# Side-chain preferences of a nanobody directed at a DUF3830 family protein

The target was a DUF3830 family protein from Bacillota.

Target sequence: MKEIVKMKWPKLEQEVRVELLTDFNPTVCDIFLSQLPFTSIQSHAVVCGKQMYFPYILTNRPEDMQFENMAGQPIGRVNIELDFQYLSLNYGPNYEAVPTLAIGQVLDEDIDILKSVGYSIWNNLLFSKEYIEVIVER

Starting nanobody, numbered sequentially rather than by an antibody scheme: EVQLVESGGGLVQPGRSLTLSCAASGFTLSDYLSGWYRQAPGKQRELVAAINKDITGYADSVKGRFTISRDNAKNSIYLQMNSLRPEDTALYYCAAGEDISVNPEYWGQGTQVTVSS

Here is the predicted structure of the unmutated complex.
């Protein structure tokens, strides 16, 4: 069953649709859905390249969690970083060969929007330093 | 020992171009966020351009005119400065660190760029 969520950046007037990986991580996706809607503050990786992240806490850690190698993920993969307490959005290749808890994928149609958001948040990190909200909802 | 060494500054007329170079020794530049700061007389030092792996960022005042690039084989970054204006006159510094937008760990000595008719 397809579950689609939206991630919105009102200050940027942009949004993307994310298909949850319910076949890969059914329990994690159910927990994630139960936490919607929420608002967080969008940040960007400083040294990892084209990765955005924001604070997020998965409210419990189920035993059936499955992990991917981040280095092989497609562009637009959405991961929970449990130990760092954030959710990441990769809008370009990531070459770190580390396990990551994959929960979603930005729809192919929205990848160019995701990249545009990524560059805007990158420039905000470097220069403007404004608070940019991200809203996650069904 | 860790060093960043800039070169390529000079006196040029408005509308002309210069290329600045920064060579790093003692560490691998591509493991860090690196970039260029400048400081005009009487002003605070400001970030001009930064590069992280394959993503670049520019201050609004130079966007479209300046291009930062990196050559990993030479452990160097460059700043191509086109359509230079008198307000680009400054001492230009190479910087590197985990987050150079806040507090660069390494600085070069600076190279002077003067744009004057």
């Amino acid at each position: 069953m397809k579950e689609i969520v939206k991630m919105k950046w009102p200050k940027l007037e942009q949004e993307v649709r994310v298909e949850l990986l319910t076949d890969f991580n059914p329990t994690v996706c159910d927990i994630f859905l139960s936490q919607l809607p929420f608002t967080s503050i969008q940040s960007h990786a400083v040294v990892c390249g084209k990765q955005m992240y924001f604070p997020y806490i998965l409210t419990n850690r189920p035993e059936d969690m499955q992990f991917e190698n981040m280095a092989g993920q497609p562009i637009g993969r959405v991961n929970i970083e449990l130990d760092f307490q954030y959710l990441s959005l990769n809008y370009g290749p990531n070459y770190e060969a580390v396990p990551t808890l994959a929960i979603g994928q930005v729809l192919d149609e929205d990848i160019d929007i995701l990249k545009s958001v990524g560059y805007s948040i990158w420039n905000n990190l470097l220069f403007s330093k404004e608070y940019i909200e991200v809203i996650v909802e069904r | 020992e860790v060093q960043l060494v800039e070169s390529g500054g000079g006196l040029v007329q408005p509308g002309r171009s210069l290329t600045l170079s920064c060579a790093a020794s003692g560490f691998t530049l591509s493991d860090y966020l690196s970039g260029w700061y400048r400081q005009a007389p009487g002003k605070q030092r400001e970030l001009v351009a930064a590069i992280n792996k394959d993503i670049t960022g520019y201050a609004d005042s130079v966007k479209g005119r300046f291009t930062i690039s990196r050559d990993n084989a030479k452990n160097s970054i460059y700043l191509q400065m086109n359509s230079l204006r008198p307000e680009d006159t400054a001492l230009y510094y190479c910087a590197a660190g985990e987050d150079i937008s806040v507090n660069p760990e390494y600085w070069g000595q600076g190279t002077q760029v003067t744009v004057s008719s």

All structures and binding outcomes described here were computed predictions, not measurements.

## 1. Tyr58Arg and Ser101Glu

The first step paired Tyr58Arg in the nanobody's CDR2 with Ser101Glu in CDR3, and was predicted to be harmless. Tyr58 had only grazed target Asn123 and Phe127, and arginine stayed similarly peripheral. Ser101 had rested against target Leu126 and hydrogen-bonded to Lys129, whereas glutamate merely brushed that lysine. New hydrogen bonds from binder Asn52 to the backbone of target Ala45 and Val47 may have offset the loss. The starting sequence remained the working design.

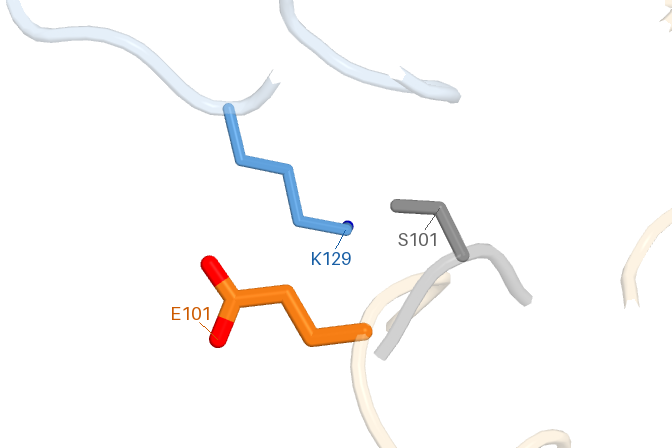
Ser101Glu beside target Lys129, with the old binder laid onto the new pose, the old side chain gray, the new one orange and the target blue. These views use one predicted model apiece and draw its polar contacts as dashes; the text follows the consensus of the predictions, so the two can differ.

## 2. Asn52Leu

Asn52Leu, in CDR2, left predicted binding essentially unchanged and was not retained. Asparagine had hydrogen-bonded to the backbone of target Val46 and packed against Val47 and Trp122. Leucine cannot form that bond, but it lay against target Val46, Val47, Gly49 and Trp122, suggesting that nonpolar contact could substitute for it.

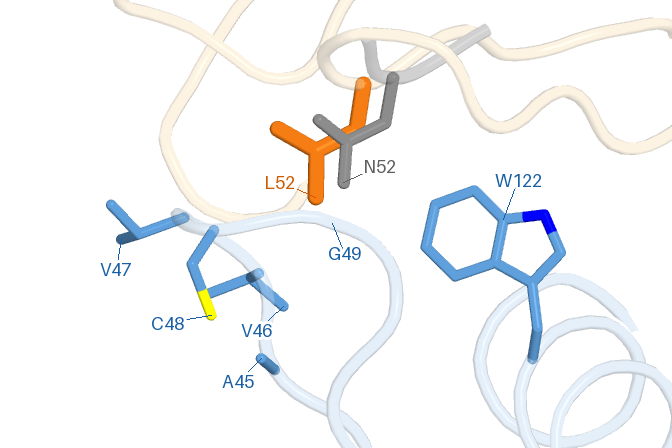
Asn52Leu with target Ala45 to Gly49 and Trp122.

## 3. Ala50Leu and Tyr58Ile

The CDR2 mutations Ala50Leu and Tyr58Ile were together computed to be highly unfavorable. No reliable complex was obtained, so the new contacts were unknown. Ala50 had sat directly against target Leu126, where leucine may not have fitted, although a contribution from the more peripheral Tyr58Ile could not be excluded.

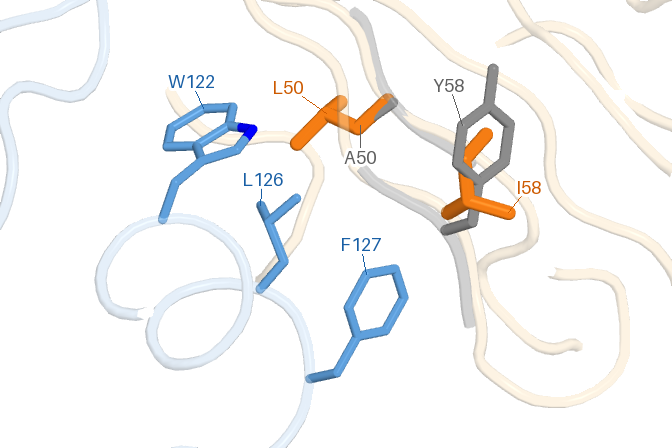
Ala50Leu and Tyr58Ile with target Trp122, Leu126 and Phe127.

## 4. Gly57Met and Ser101His

A variant combining Gly57Met in CDR2 with Ser101His in CDR3 was predicted to bind far more weakly, and could not be placed on the target with confidence. Gly57 had lain just within reach of target Trp122, Asn123, Leu126 and Phe127. A glycine facing a helix may leave little room for a side chain, but replacing Ser101 also put its contacts at risk, and the two effects were not separable.

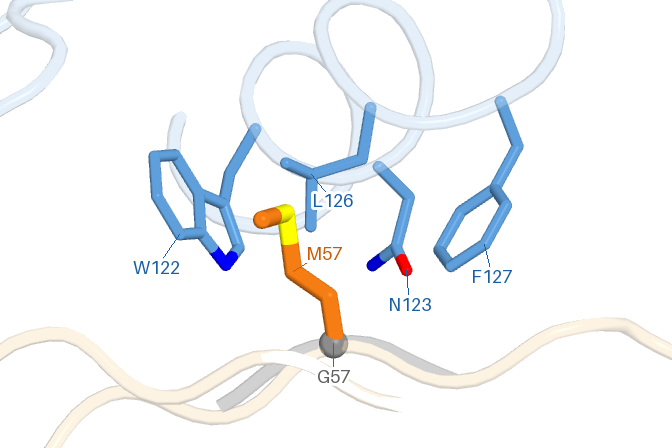
Gly57Met, with the variant laid onto the earlier design's pose, beside target Trp122, Asn123, Leu126 and Phe127.

## 5. Ile55Gly

With Ile55Gly in CDR2, the nanobody underperformed the working design in silico. Isoleucine had packed against target Lys50, Tyr119 and Trp122, whereas glycine made no persistent contact. A new main-chain hydrogen bond between binder Lys53 and target Val47 apparently did not repay the lost hydrophobic packing.

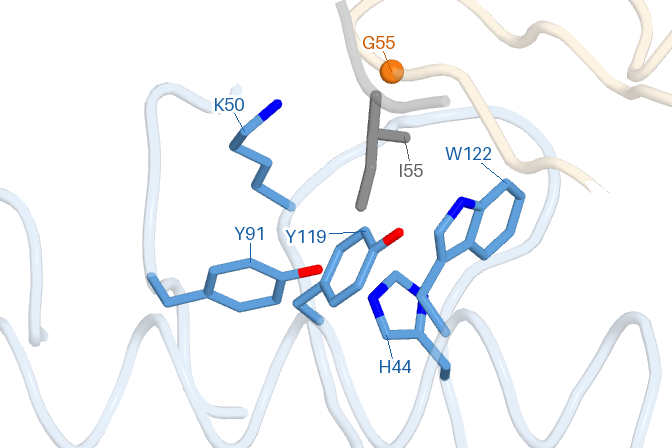
Ile55Gly with target His44, Lys50, Tyr91, Tyr119 and Trp122.

## 6. Leu33Trp

The CDR1 mutation Leu33Trp was predicted to be very harmful. Leucine had bridged Val46 in a target loop and Trp122 in a target helix. The variant gave no dependable binding geometry, plausibly because the broad, rigid indole could not be accommodated between them.

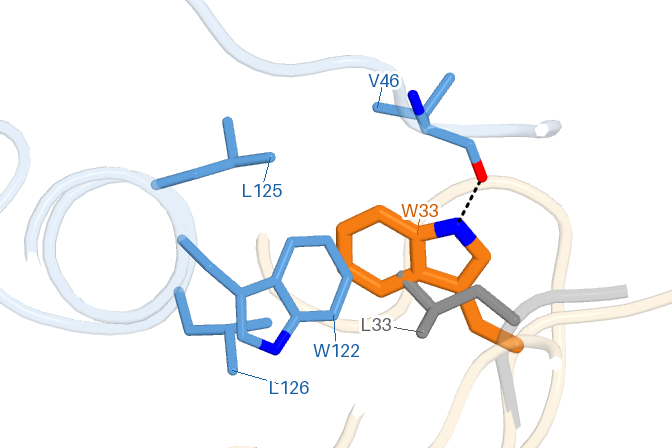
Leu33Trp with target Val46, Trp122, Leu125 and Leu126.

## 7. Thr28Ile and Ile55Leu

A variant combining Thr28Ile in CDR1 with Ile55Leu in CDR2 was predicted to bind more tightly, and became the working design. Position 28 had no lasting contact with the target before or after. Leu55 kept the same target partners as isoleucine, Lys50, Tyr119 and Trp122, while neighboring binder Asp54 came to rest against Lys50. Leucine's different branching may have suited the aromatic rings and the lysine's aliphatic stem, but neither mutation was tested alone, so the gain belonged to the pair.

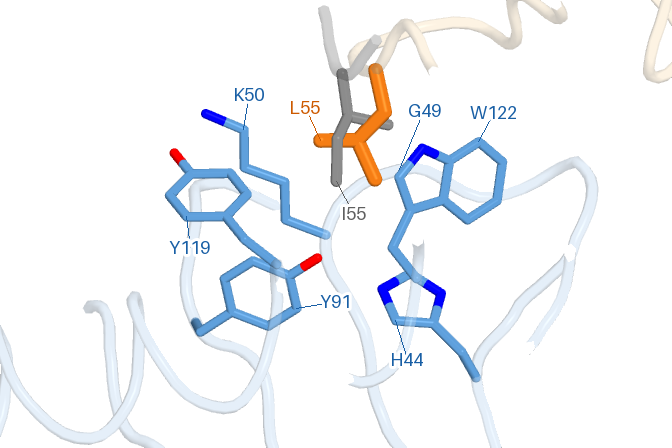
Ile55Leu among target residues including Lys50, Tyr119 and Trp122.

## 8. Thr56Met

Thr56Met, in CDR2, was computed to be neutral and was not carried forward. Both residues hydrogen-bonded to target Trp122 through their own backbone, which probably explained the tolerance. Binder Asp54 lost its contact with target Lys50 at no evident cost.

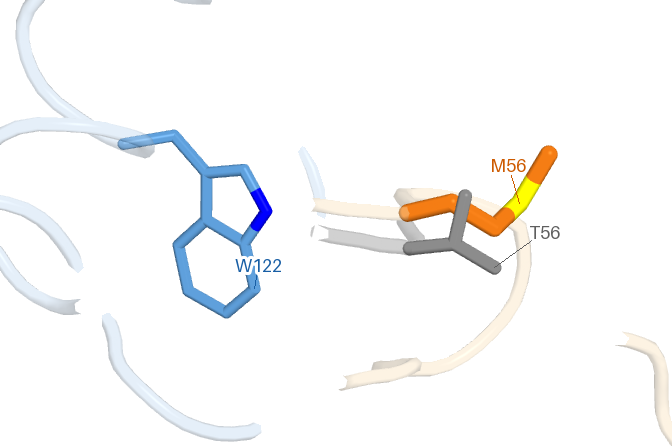
Thr56Met beside target Trp122.

## 9. Tyr58Trp

The CDR2 mutation Tyr58Trp was computed to be unfavorable. Where tyrosine had skimmed target Asn123 and Phe127, Trp58 formed a backbone hydrogen bond to Asn123. However, binder Leu47 and Ala50 both lost their packing against target Leu126, and binder Asp54 left target Lys50. The larger ring may have shifted the nanobody on the helix, trading nonpolar contact for a less valuable polar one.

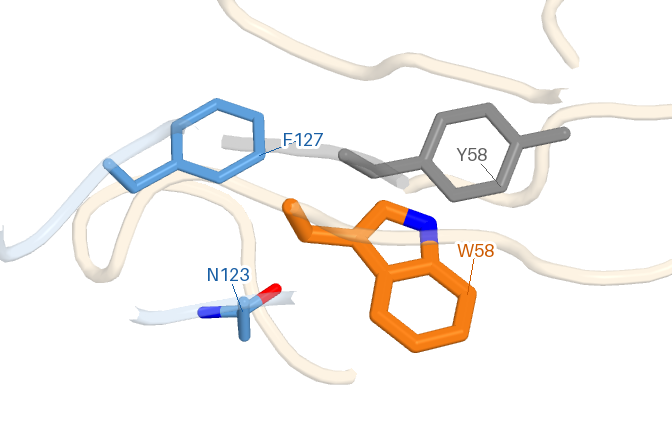
Tyr58Trp with target Asn123 and Phe127.

## 10. Leu33Met

With Leu33Met in CDR1, the nanobody outperformed the working design in silico by a wide margin and replaced it. Methionine touched the same target residues as leucine, Val46 and Trp122, so its own contacts did not explain the gain. Nearby, binder Asn52 added packing against target Val46 and hydrogen bonds to the backbone of Ala45 and Cys48, while binder Asp54 parted from target Lys50. A flexible, unbranched side chain may have let CDR2 settle more closely against the target loop.

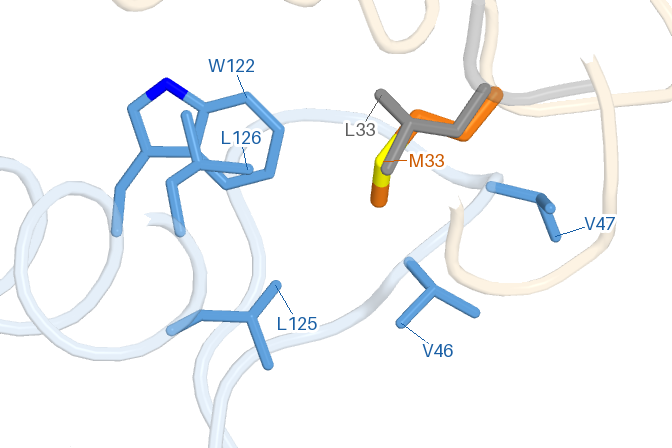
Leu33Met with target Val46, Val47, Trp122, Leu125 and Leu126.

## 11. Leu55Met and Gly57Trp

This step introduced Leu55Met and Gly57Trp into CDR2, and was predicted to be very harmful. No trustworthy complex emerged. Leu55 had packed against target Lys50, Tyr119 and Trp122, and Gly57 had lightly touched the target helix. As in step 4, crowding at position 57 was a plausible cause, but the accompanying mutation again prevented a firm assignment.

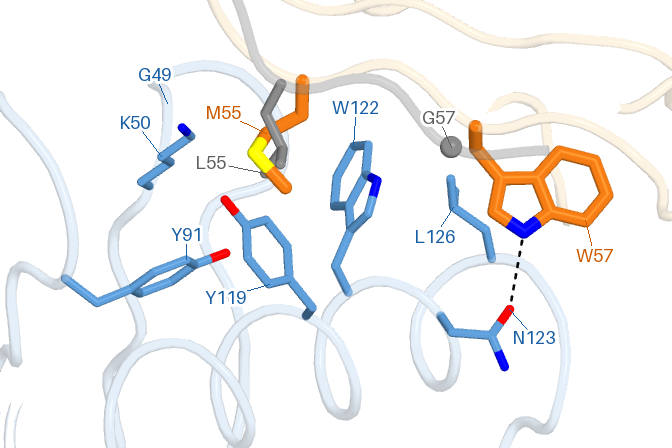
Leu55Met and Gly57Trp among target residues including Lys50, Tyr119, Trp122, Asn123 and Leu126.

## 12. Thr56Trp

The CDR2 variant Thr56Trp was predicted to bind more weakly. The backbone hydrogen bond to target Trp122 gave way to a glancing contact. Binder Met33 also lost target Val46, and binder Leu47 and Ala50 lost target Leu126; a new salt bridge between binder Asp54 and target Lys50 did not appear to compensate. Since methionine had been tolerated here, the difficulty probably lay in the bulk of the ring.

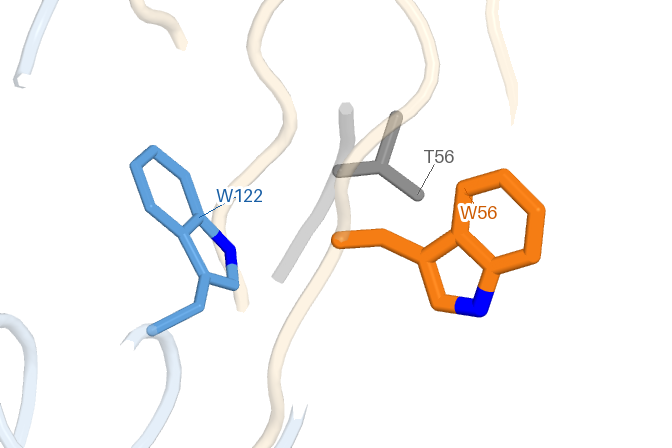
Thr56Trp beside target Trp122.

## 13. Met33Phe

Met33Phe, in CDR1, was computed to be highly unfavorable. Phenylalanine kept contact with target Trp122 but exchanged Val46 for Leu126, which binder Ala50 no longer reached. Binder Asn52 lost its packing against target Val46 and its hydrogen bond to the Ala45 backbone. Together with step 6, this suggested that an aromatic ring at position 33 disturbed the joint fit to loop and helix.

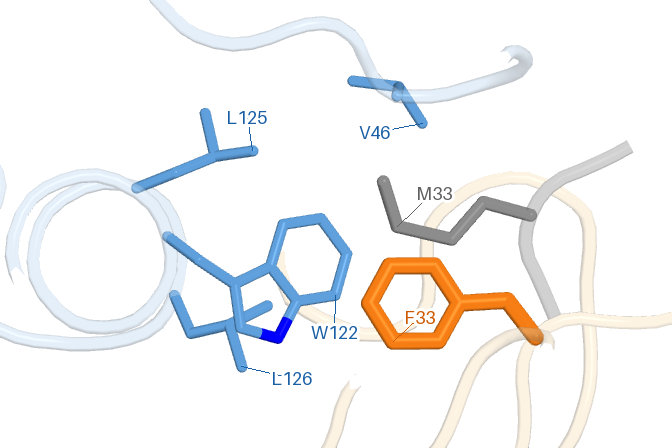
Met33Phe with target Val46, Trp122, Leu125 and Leu126.

## 14. Asn52Leu and Glu98Phe

Combining Asn52Leu in CDR2 with Glu98Phe in CDR3 was predicted to be harmless, and the working design stayed as it was. Asn52 by now hydrogen-bonded to the backbone of target Ala45, Val46, Cys48 and Gly49. Leucine gave up these bonds but again covered target Val46, Val47, Gly49 and Trp122, consistent with the trade proposed in step 2. Binder Lys53 lost contact with target Cys48, and position 98 only grazed target Val46 and Val47 with either side chain.

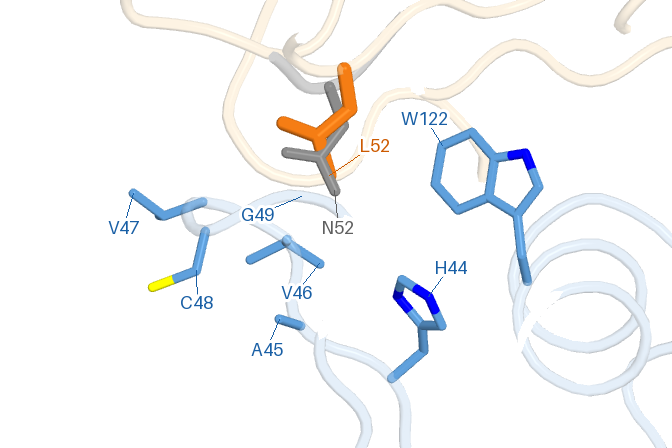
Asn52Leu with target His44 to Gly49 and Trp122.

## 15. Ser101Tyr

The CDR3 variant Ser101Tyr greatly underperformed in silico. Serine had touched target Leu126 and hydrogen-bonded to Lys129 and the Leu125 backbone. Tyrosine lost those bonds and lay against target Val46, Leu125 and Leu126. Meanwhile, binder Met33 lost target Val46, and binder Leu47 and Ala50 lost target Leu126, although binder Tyr58 gained a backbone hydrogen bond to target Asn123. Because the glutamate variant of step 1 had tolerated losing the bond to Lys129, displacement of other binder residues by the ring seemed the likelier cause.

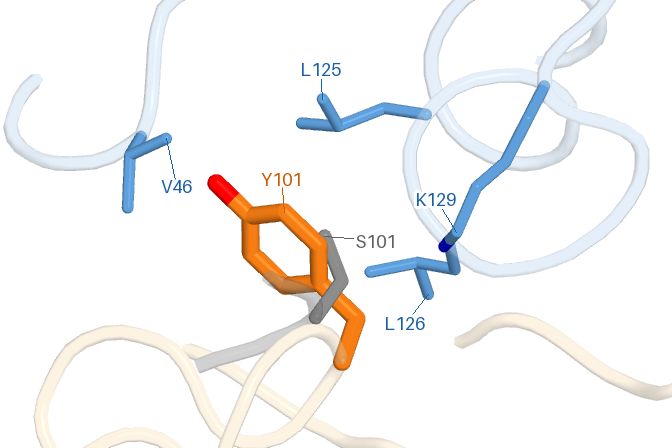
Ser101Tyr with target Val46, Leu125, Leu126 and Lys129.

## The resulting design and the target's preferences

The best design was that of step 10, which carried Thr28Ile, Leu33Met and Ile55Leu and was predicted to bind far more tightly than the starting nanobody, with a confidently modelled interface.

Final sequence: EVQLVESGGGLVQPGRSLTLSCAASGFILSDYMSGWYRQAPGKQRELVAAINKDLTGYADSVKGRFTISRDNAKNSIYLQMNSLRPEDTALYYCAAGEDISVNPEYWGQGTQVTVSS

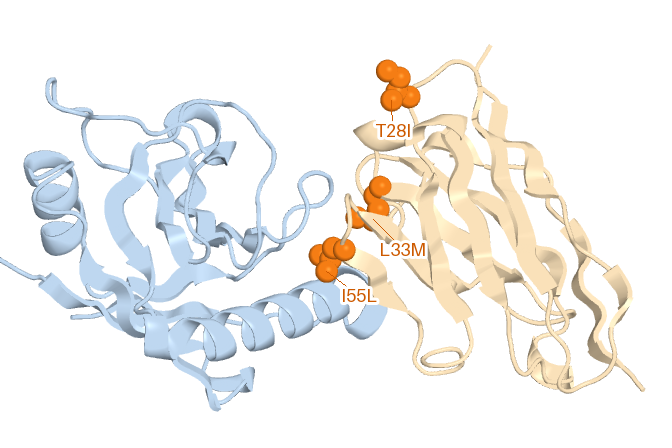
The whole final complex, with the target pale blue, the binder pale orange and the side chains that differ from the start shown as orange spheres.

The predictions favored a binder that held the target's Ala45 to Lys50 loop and its Tyr119 to Phe127 helical surface together. Binder positions 33 and 55 spanned the two and did best with nonaromatic hydrophobic side chains: methionine at 33, and leucine at 55, the latter tested only alongside Ile28. Position 52 accepted either asparagine, bonding to the loop backbone, or leucine, packing against it. Framework Leu47, with Ala50 and Ala59 of CDR2, covered target Leu126 and Phe127. Binder position 56 contributed through its backbone, and Ser101 supplied a small polar group near target Leu125 and Lys129.

The predictions disfavored aromatic rings at binder position 33, tryptophan at 56 or 58, tyrosine at 101 and removal of the side chain at 55. Keeping Ala50 and Gly57 small also appeared prudent, although that evidence came only from paired mutations. A new hydrogen bond or salt bridge did not rescue variants that had lost hydrophobic packing against target Val46, Trp122 or Leu126.